Editing a minibinder against a cyanobacterial DUF3539 protein

The target was a DUF3539 family protein from Cyanobacteriota, or possibly one domain of it, with this sequence: MSETYLNHPTFGLLFRVCVVDENKELFTTLYAQRLFFLVTTRGDGITCEPIGRADARFLVENRLRVLRRMGQSQEYDQLVVIHQRTF

Its site consisted mainly of the N-terminal strand and a patch around a strand-loop-strand segment further along the chain. The starting binder had 68 residues: NRKKTIPPRILYFGEPTKADMRQARRLARRVARRIRRALGDPDVKITIKPIPLGPGNISALDITVENQ

A model of the two together, with the target as the first chain:
Amino acid sequence: MSETYLNHPTFGLLFRVCVVDENKELFTTLYAQRLFFLVTTRGDGITCEPIGRADARFLVENRLRVLRRMGQSQEYDQLVVIHQRTF
Amino acid sequence: NRKKTIPPRILYFGEPTKADMRQARRLARRVARRIRRALGDPDVKITIKPIPLGPGNISALDITVENQ
Repeated sequence: MSETYLNHPTFGLLFRVCVVDENKELFTTLYAQRLFFLVTTRGDGITCEPIGRADARFLVENRLRVLRRMGQSQEYDQLVVIHQRTF
Repeated sequence: NRKKTIPPRILYFGEPTKADMRQARRLARRVARRIRRALGDPDVKITIKPIPLGPGNISALDITVENQ
């Protein structure tokens, strides 16, 4: 999975943590005070919805469970590192 | 041993500013250092390719680091 960043006009550079759904991805800030955004991609643009740290952690841990069940070991290992670094 | 890496992409609302370009260059240098460490210090080439404004007023910079 390639590294993707989003330069938010208010919060600066965001890093993509993982896929959440077909058109939704989780992003976080790069600095010590972590903010989390659920980014939705539609045909007419991109929206960013702020979400809490606990909700973000749940989404990442849910994605890890999915990746393990699917046998996606490379993507799983990459996300484990991000999870440890982020939470 | 030569190995390709997947380039990072930075998405922007609107055109990147001069400050945004400085930030992108700093990120590119960090990515290059990471790749050199991972691949045993090969020579690398850094390219930043602008992607013009598209749907939703979103543009991008693609950062490519190639192992020589």

Nothing was measured at the bench, and all structures and outcomes here were computed predictions.

The binder's first strand paired with the target's, with binder Arg9 and Leu11 making backbone hydrogen bonds to target Glu3, Tyr5 and Asn7. The binder's first helix met the side chains of those same target residues. Each round edited the best binder so far, called the baseline, and was judged against it.

In round one, the variant with leucine in place of Pro55 was predicted to bind more strongly than the starting design. This loop proline had only grazed target Gly43, whereas leucine rested against target Thr41 and Ile46. The longer hydrophobic side chain plausibly covered surface that proline could not reach. Binder Pro8 also gained contact with target Glu3, and Leu55 joined the baseline.

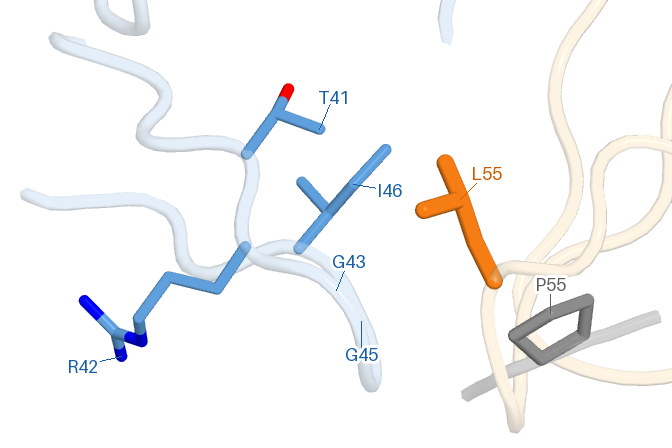
Leucine in place of Pro55 near target Thr41, Gly43 and Ile46, with the old side chain gray, the new one orange and target residues blue. The close-ups each come from a single predicted structure, whose polar contacts are dashed; a bond that most other predictions lack is treated as absent in the text.

Round two tried alanine in place of Leu27, and scoring suggested much poorer predicted binding. Leucine had reached from the helix to the ring of target Tyr5, and with alanine the model could not place the binder reliably. A lone methyl group was probably too short to cover that ring.

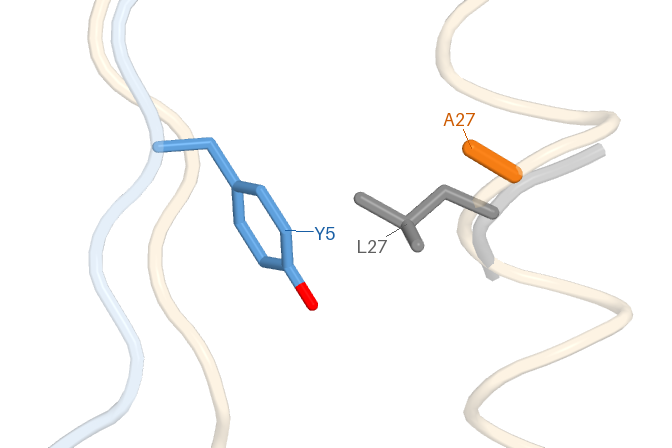
Alanine in place of Leu27 beside target Tyr5, with the variant overlaid on the baseline's pose.

For threonine in place of Leu55, in round three, the computed call was far worse. The loop gave up target Thr41 and Ile46 and merely brushed Gly43 and Gly45. Threonine, shorter and more polar, apparently undid what leucine had added, so leucine stayed.

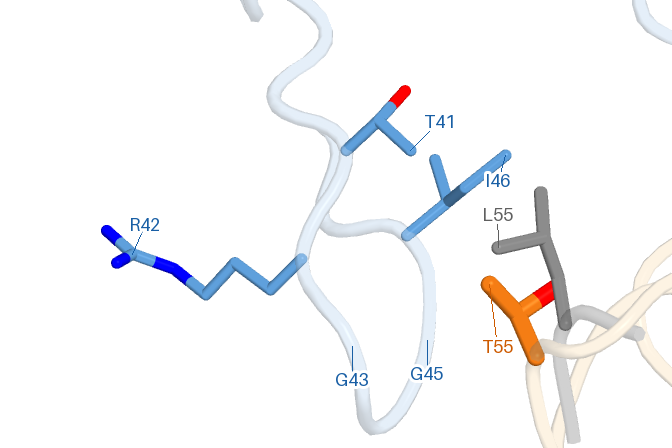
Threonine in place of Leu55 near target Thr41, Gly43, Gly45 and Ile46.

Per the model, round four's tyrosine in place of Asp20 probably impaired recognition of the target severely. The aspartate, on the helix, had formed a hydrogen bond with target Asn7. No dependable pose emerged for the variant, perhaps because a bulky ring could not stand in for a compact polar group.

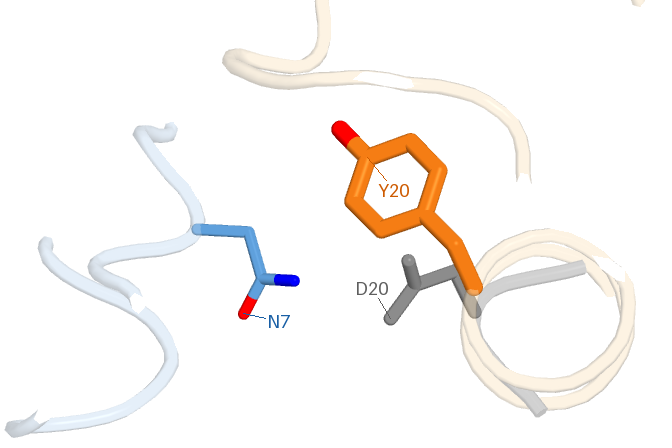
Tyrosine in place of Asp20 beside target Asn7, with the variant superimposed on the baseline's pose.

In round five, the variant with glutamate in place of Asp20 was expected to bind far more weakly than the baseline. Again the binder's placement was uncertain. Glutamate kept the charge and added just one methylene, which suggested that the bond to target Asn7 depended on aspartate's particular reach. Asp20 was retained.

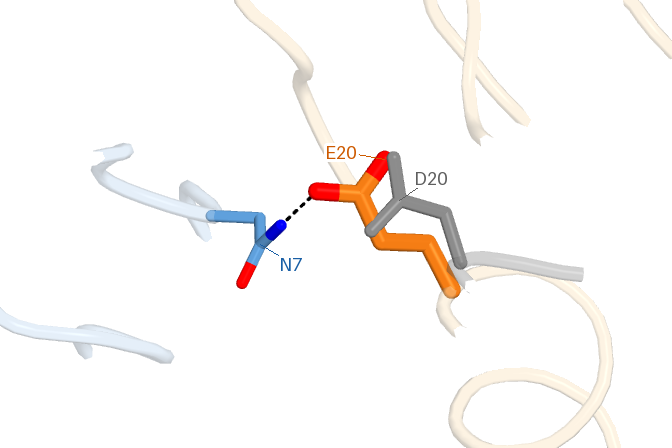
Glutamate in place of Asp20 beside target Asn7.

Scoring lysine in place of Pro7, in round six, suggested much better predicted binding. Proline, in the first strand, had hardly reached target Glu3, while lysine made backbone hydrogen bonds with target Met1 and Glu3. Proline has no amide hydrogen to donate, so removing it may have mattered more than adding a charge.

The surroundings shifted too. Binder Thr5 gained a backbone bond to target Met1, binder Ile6 moved from target Ser2 to Glu3, binder Pro8 left that glutamate, and binder Phe13 reached target Ile46. Lys7 was carried forward.

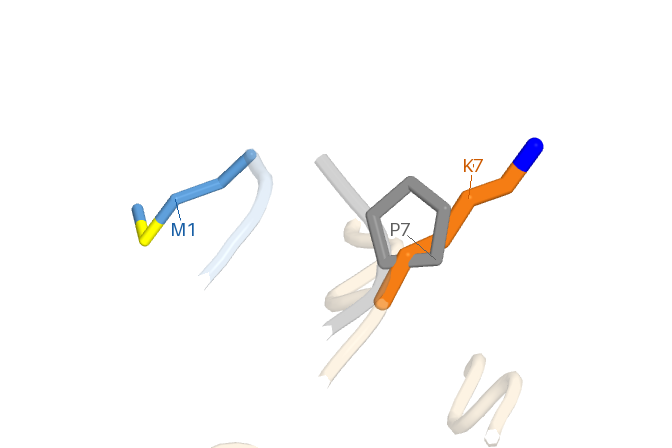
Lysine in place of Pro7 beside target Met1.

Round seven put tryptophan in place of Arg9, and the predicted call was worse. The strand's backbone bonds to target Glu3 and Tyr5 survived. Binder Leu27 gained contact with target Leu13, while binder Gln23 lost a hydrogen bond to target Asn7. These shifts did not clearly explain the decline, and Arg9 stayed.

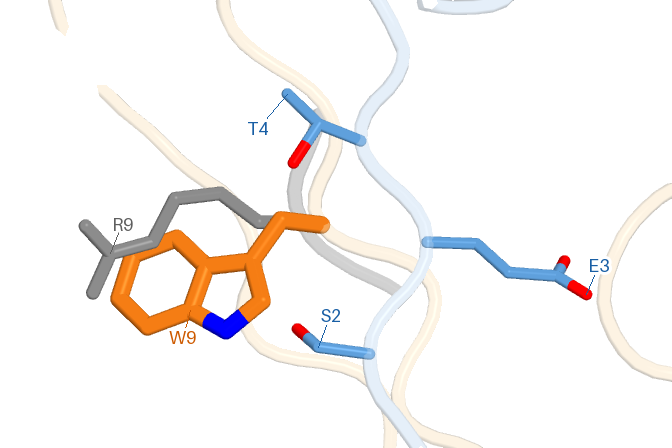
Tryptophan in place of Arg9 near target Ser2, Glu3 and Thr4.

According to the model, valine in place of Arg34 probably did great harm to recognition in round eight. Arginine had formed a salt bridge from the helix to target Glu3, whereas the short, neutral valine made no lasting contact. Binder Thr5 and Lys7 also lost their backbone bonds to target Met1, and binder Ile6 came off target Glu3. The salt bridge may have steadied that whole end of the interface.

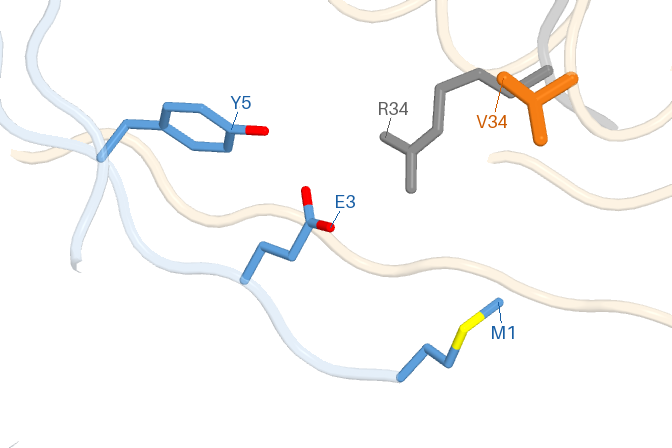
Valine in place of Arg34 near target Met1, Glu3 and Tyr5.

The round nine variant, with glycine in place of Lys4, was predicted to bind on par with the baseline. Neither residue, early in the first strand, engaged the target consistently, which likely explained the tolerance. A hydrogen bond appeared between binder Arg30 and target Tyr31 without evident benefit, and the edit was not kept.

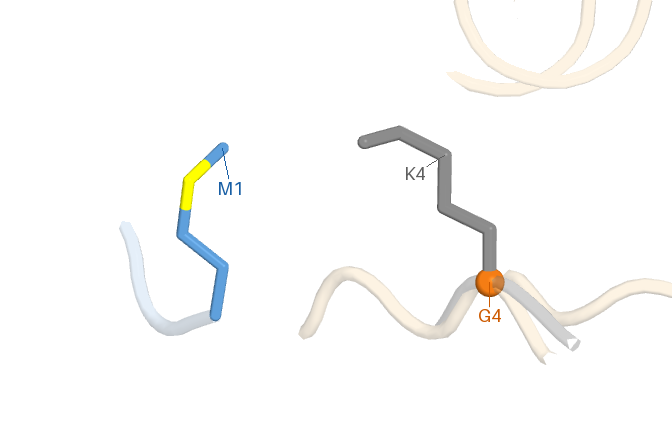
Glycine in place of Lys4, shown with target Met1.

In round ten, scoring arginine in place of Ile6 suggested essentially unchanged predicted binding. Isoleucine had lain against target Met1 and Glu3, and arginine instead formed a salt bridge with that glutamate. Meanwhile, binder Thr5 and Lys7 lost their backbone bonds to the target. The new charge pair may have offset the shorter strand pairing, and Ile6 remained.

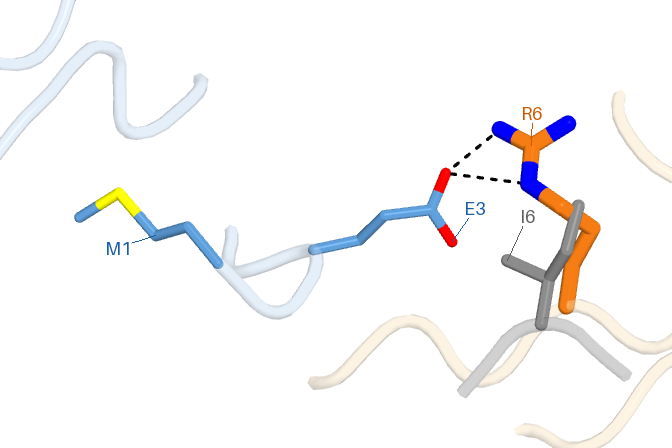
Arginine in place of Ile6 beside target Met1 and Glu3.

For round eleven's valine in place of Pro8, the computed call was better. Both residues sat against target Tyr5, and some contacts actually disappeared: binder Thr5 with target Met1, binder Ile6 with target Glu3, and binder Gln23 with target Asn7. The contacts therefore did not explain the gain, though beta-branched valine generally suits a strand much better than proline does. Val8 entered the baseline.

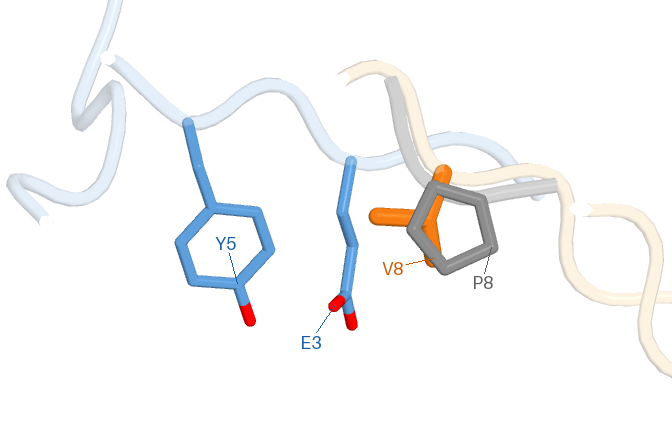
Valine in place of Pro8 beside target Glu3 and Tyr5.

Round twelve revisited threonine in place of Leu55, which per the model probably left recognition intact. In this baseline, leucine leaned on target Gly43 and no longer on Thr41 and Ile46, and threonine still skimmed that glycine. There was apparently less to lose than in round three, a reminder that an edit's effect can depend on the rest of the design. Leu55 stayed.

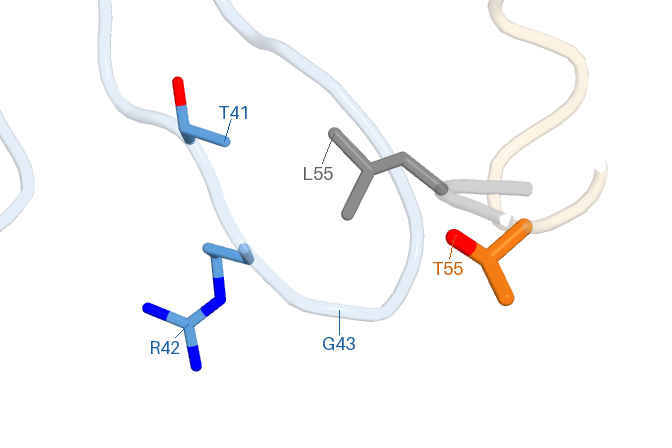
Threonine in place of Leu55 near target Thr41, Arg42 and Gly43.

In round thirteen, the variant with lysine in place of Leu11 was expected to bind about as well as the baseline. It preserved the backbone bonds to target Tyr5 and Asn7 and the contact with target Leu6, and added a salt bridge to target Glu25. Lysine's methylenes presumably substituted for leucine, while the charge pair may only have repaid the cost of shedding water. The edit was not adopted.

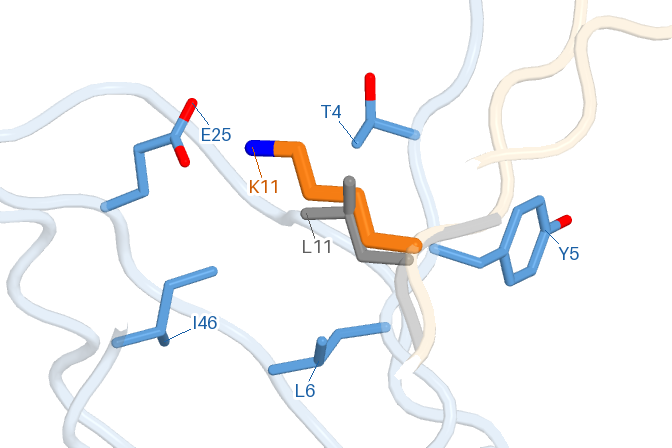
Lysine in place of Leu11 near target Tyr5, Leu6 and Glu25.

Scoring tyrosine in place of Val8, in round fourteen, pointed to much poorer predicted binding. Tyrosine touched target Glu3 as well as Tyr5, and binder Leu11 picked up target Thr4. However, binder Lys7 lost its backbone bonds to target Met1 and Glu3, and binder Ile10 left target Tyr5. The large ring probably crowded a spot that had accommodated valine and proline.

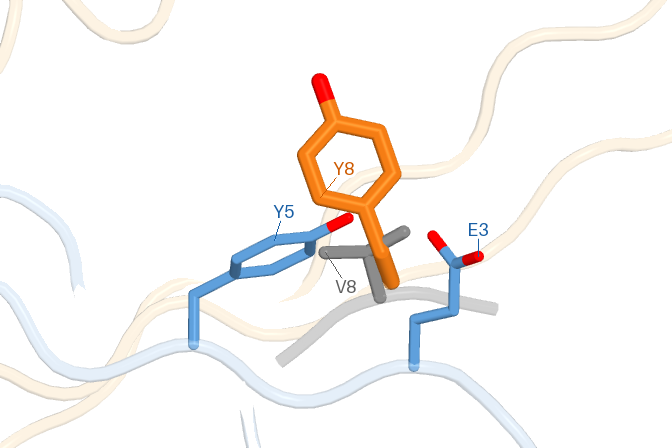
Tyrosine in place of Val8 beside target Glu3 and Tyr5.

Round fifteen put phenylalanine in place of Ile10, and the modelled call was far worse. This strand position kept its contact with target Tyr5 and added target Leu13. Binder Leu11 gained target Thr4, but binder Phe13 lost target Ile46. The extra bulk may have nudged the strand out of position, although the contacts alone hardly accounted for so large a drop.

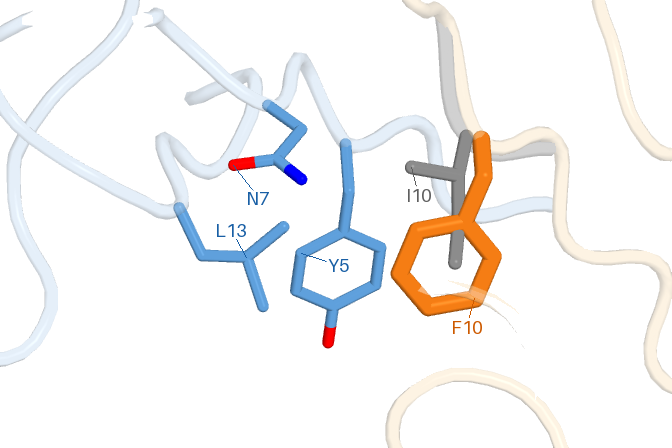
Phenylalanine in place of Ile10 near target Tyr5, Asn7 and Leu13.

Per the model, leucine in place of Tyr12 probably impaired recognition badly in round sixteen. The tyrosine, on the first strand, had rested against target Asn7, and the variant gave no trustworthy pose. A flat ring may have fitted the asparagine's amide in a way that branched leucine could not.

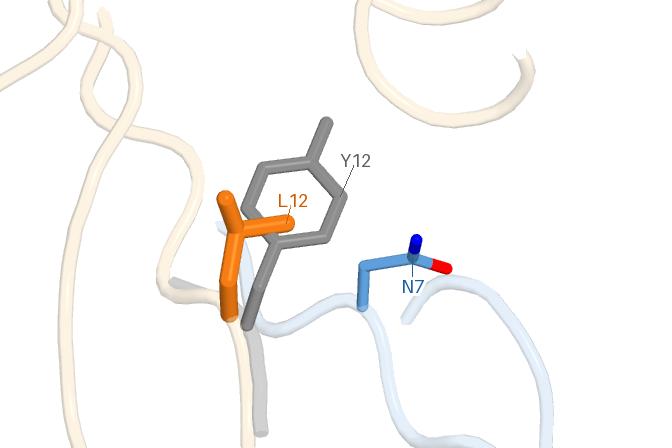
Leucine in place of Tyr12 beside target Asn7.

The best design overall came from round eleven and carried Lys7, Val8 and Leu55. Its interface was confidently modelled, and it was predicted to bind far better than the starting design. Its sequence was: NRKKTIKVRILYFGEPTKADMRQARRLARRVARRIRRALGDPDVKITIKPIPLGLGNISALDITVENQ

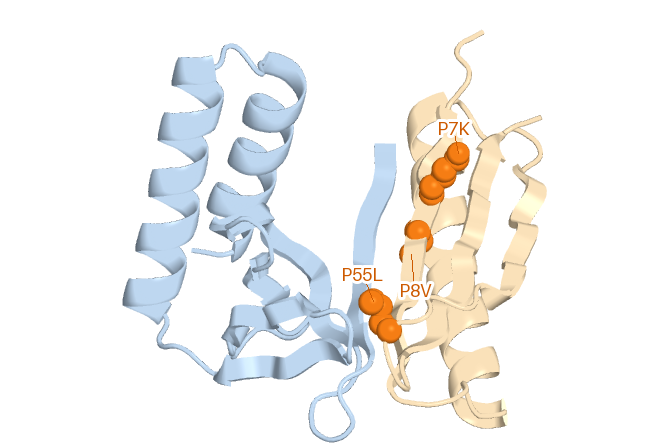
The final complex, with the target pale blue, the binder pale orange and side chains that differ from the start shown as orange spheres.

The predictions favored a binder strand paired with the target from Met1 to Asn7, through the backbone of binder positions 7, 9 and 11, with no proline at 7 or 8. Around target Tyr5 they preferred medium-sized aliphatic side chains, namely binder Val8, Ile10 and Leu27. Target Asn7 was best served by the binder's short, acidic Asp20 and aromatic Tyr12, and target Glu3 by its long, positive Arg34. Binder Phe13 and Ile58 supplied hydrophobic cover for target Ile46, though neither was varied.

Binder positions 4, 6 and 11 tolerated the replacements tried, and leucine's advantage at 55 depended on context. The predictions argued against large aromatics at binder positions 8, 9, 10 and 20, against even slightly lengthening Asp20, and against trimming Tyr12, Leu27 or Arg34.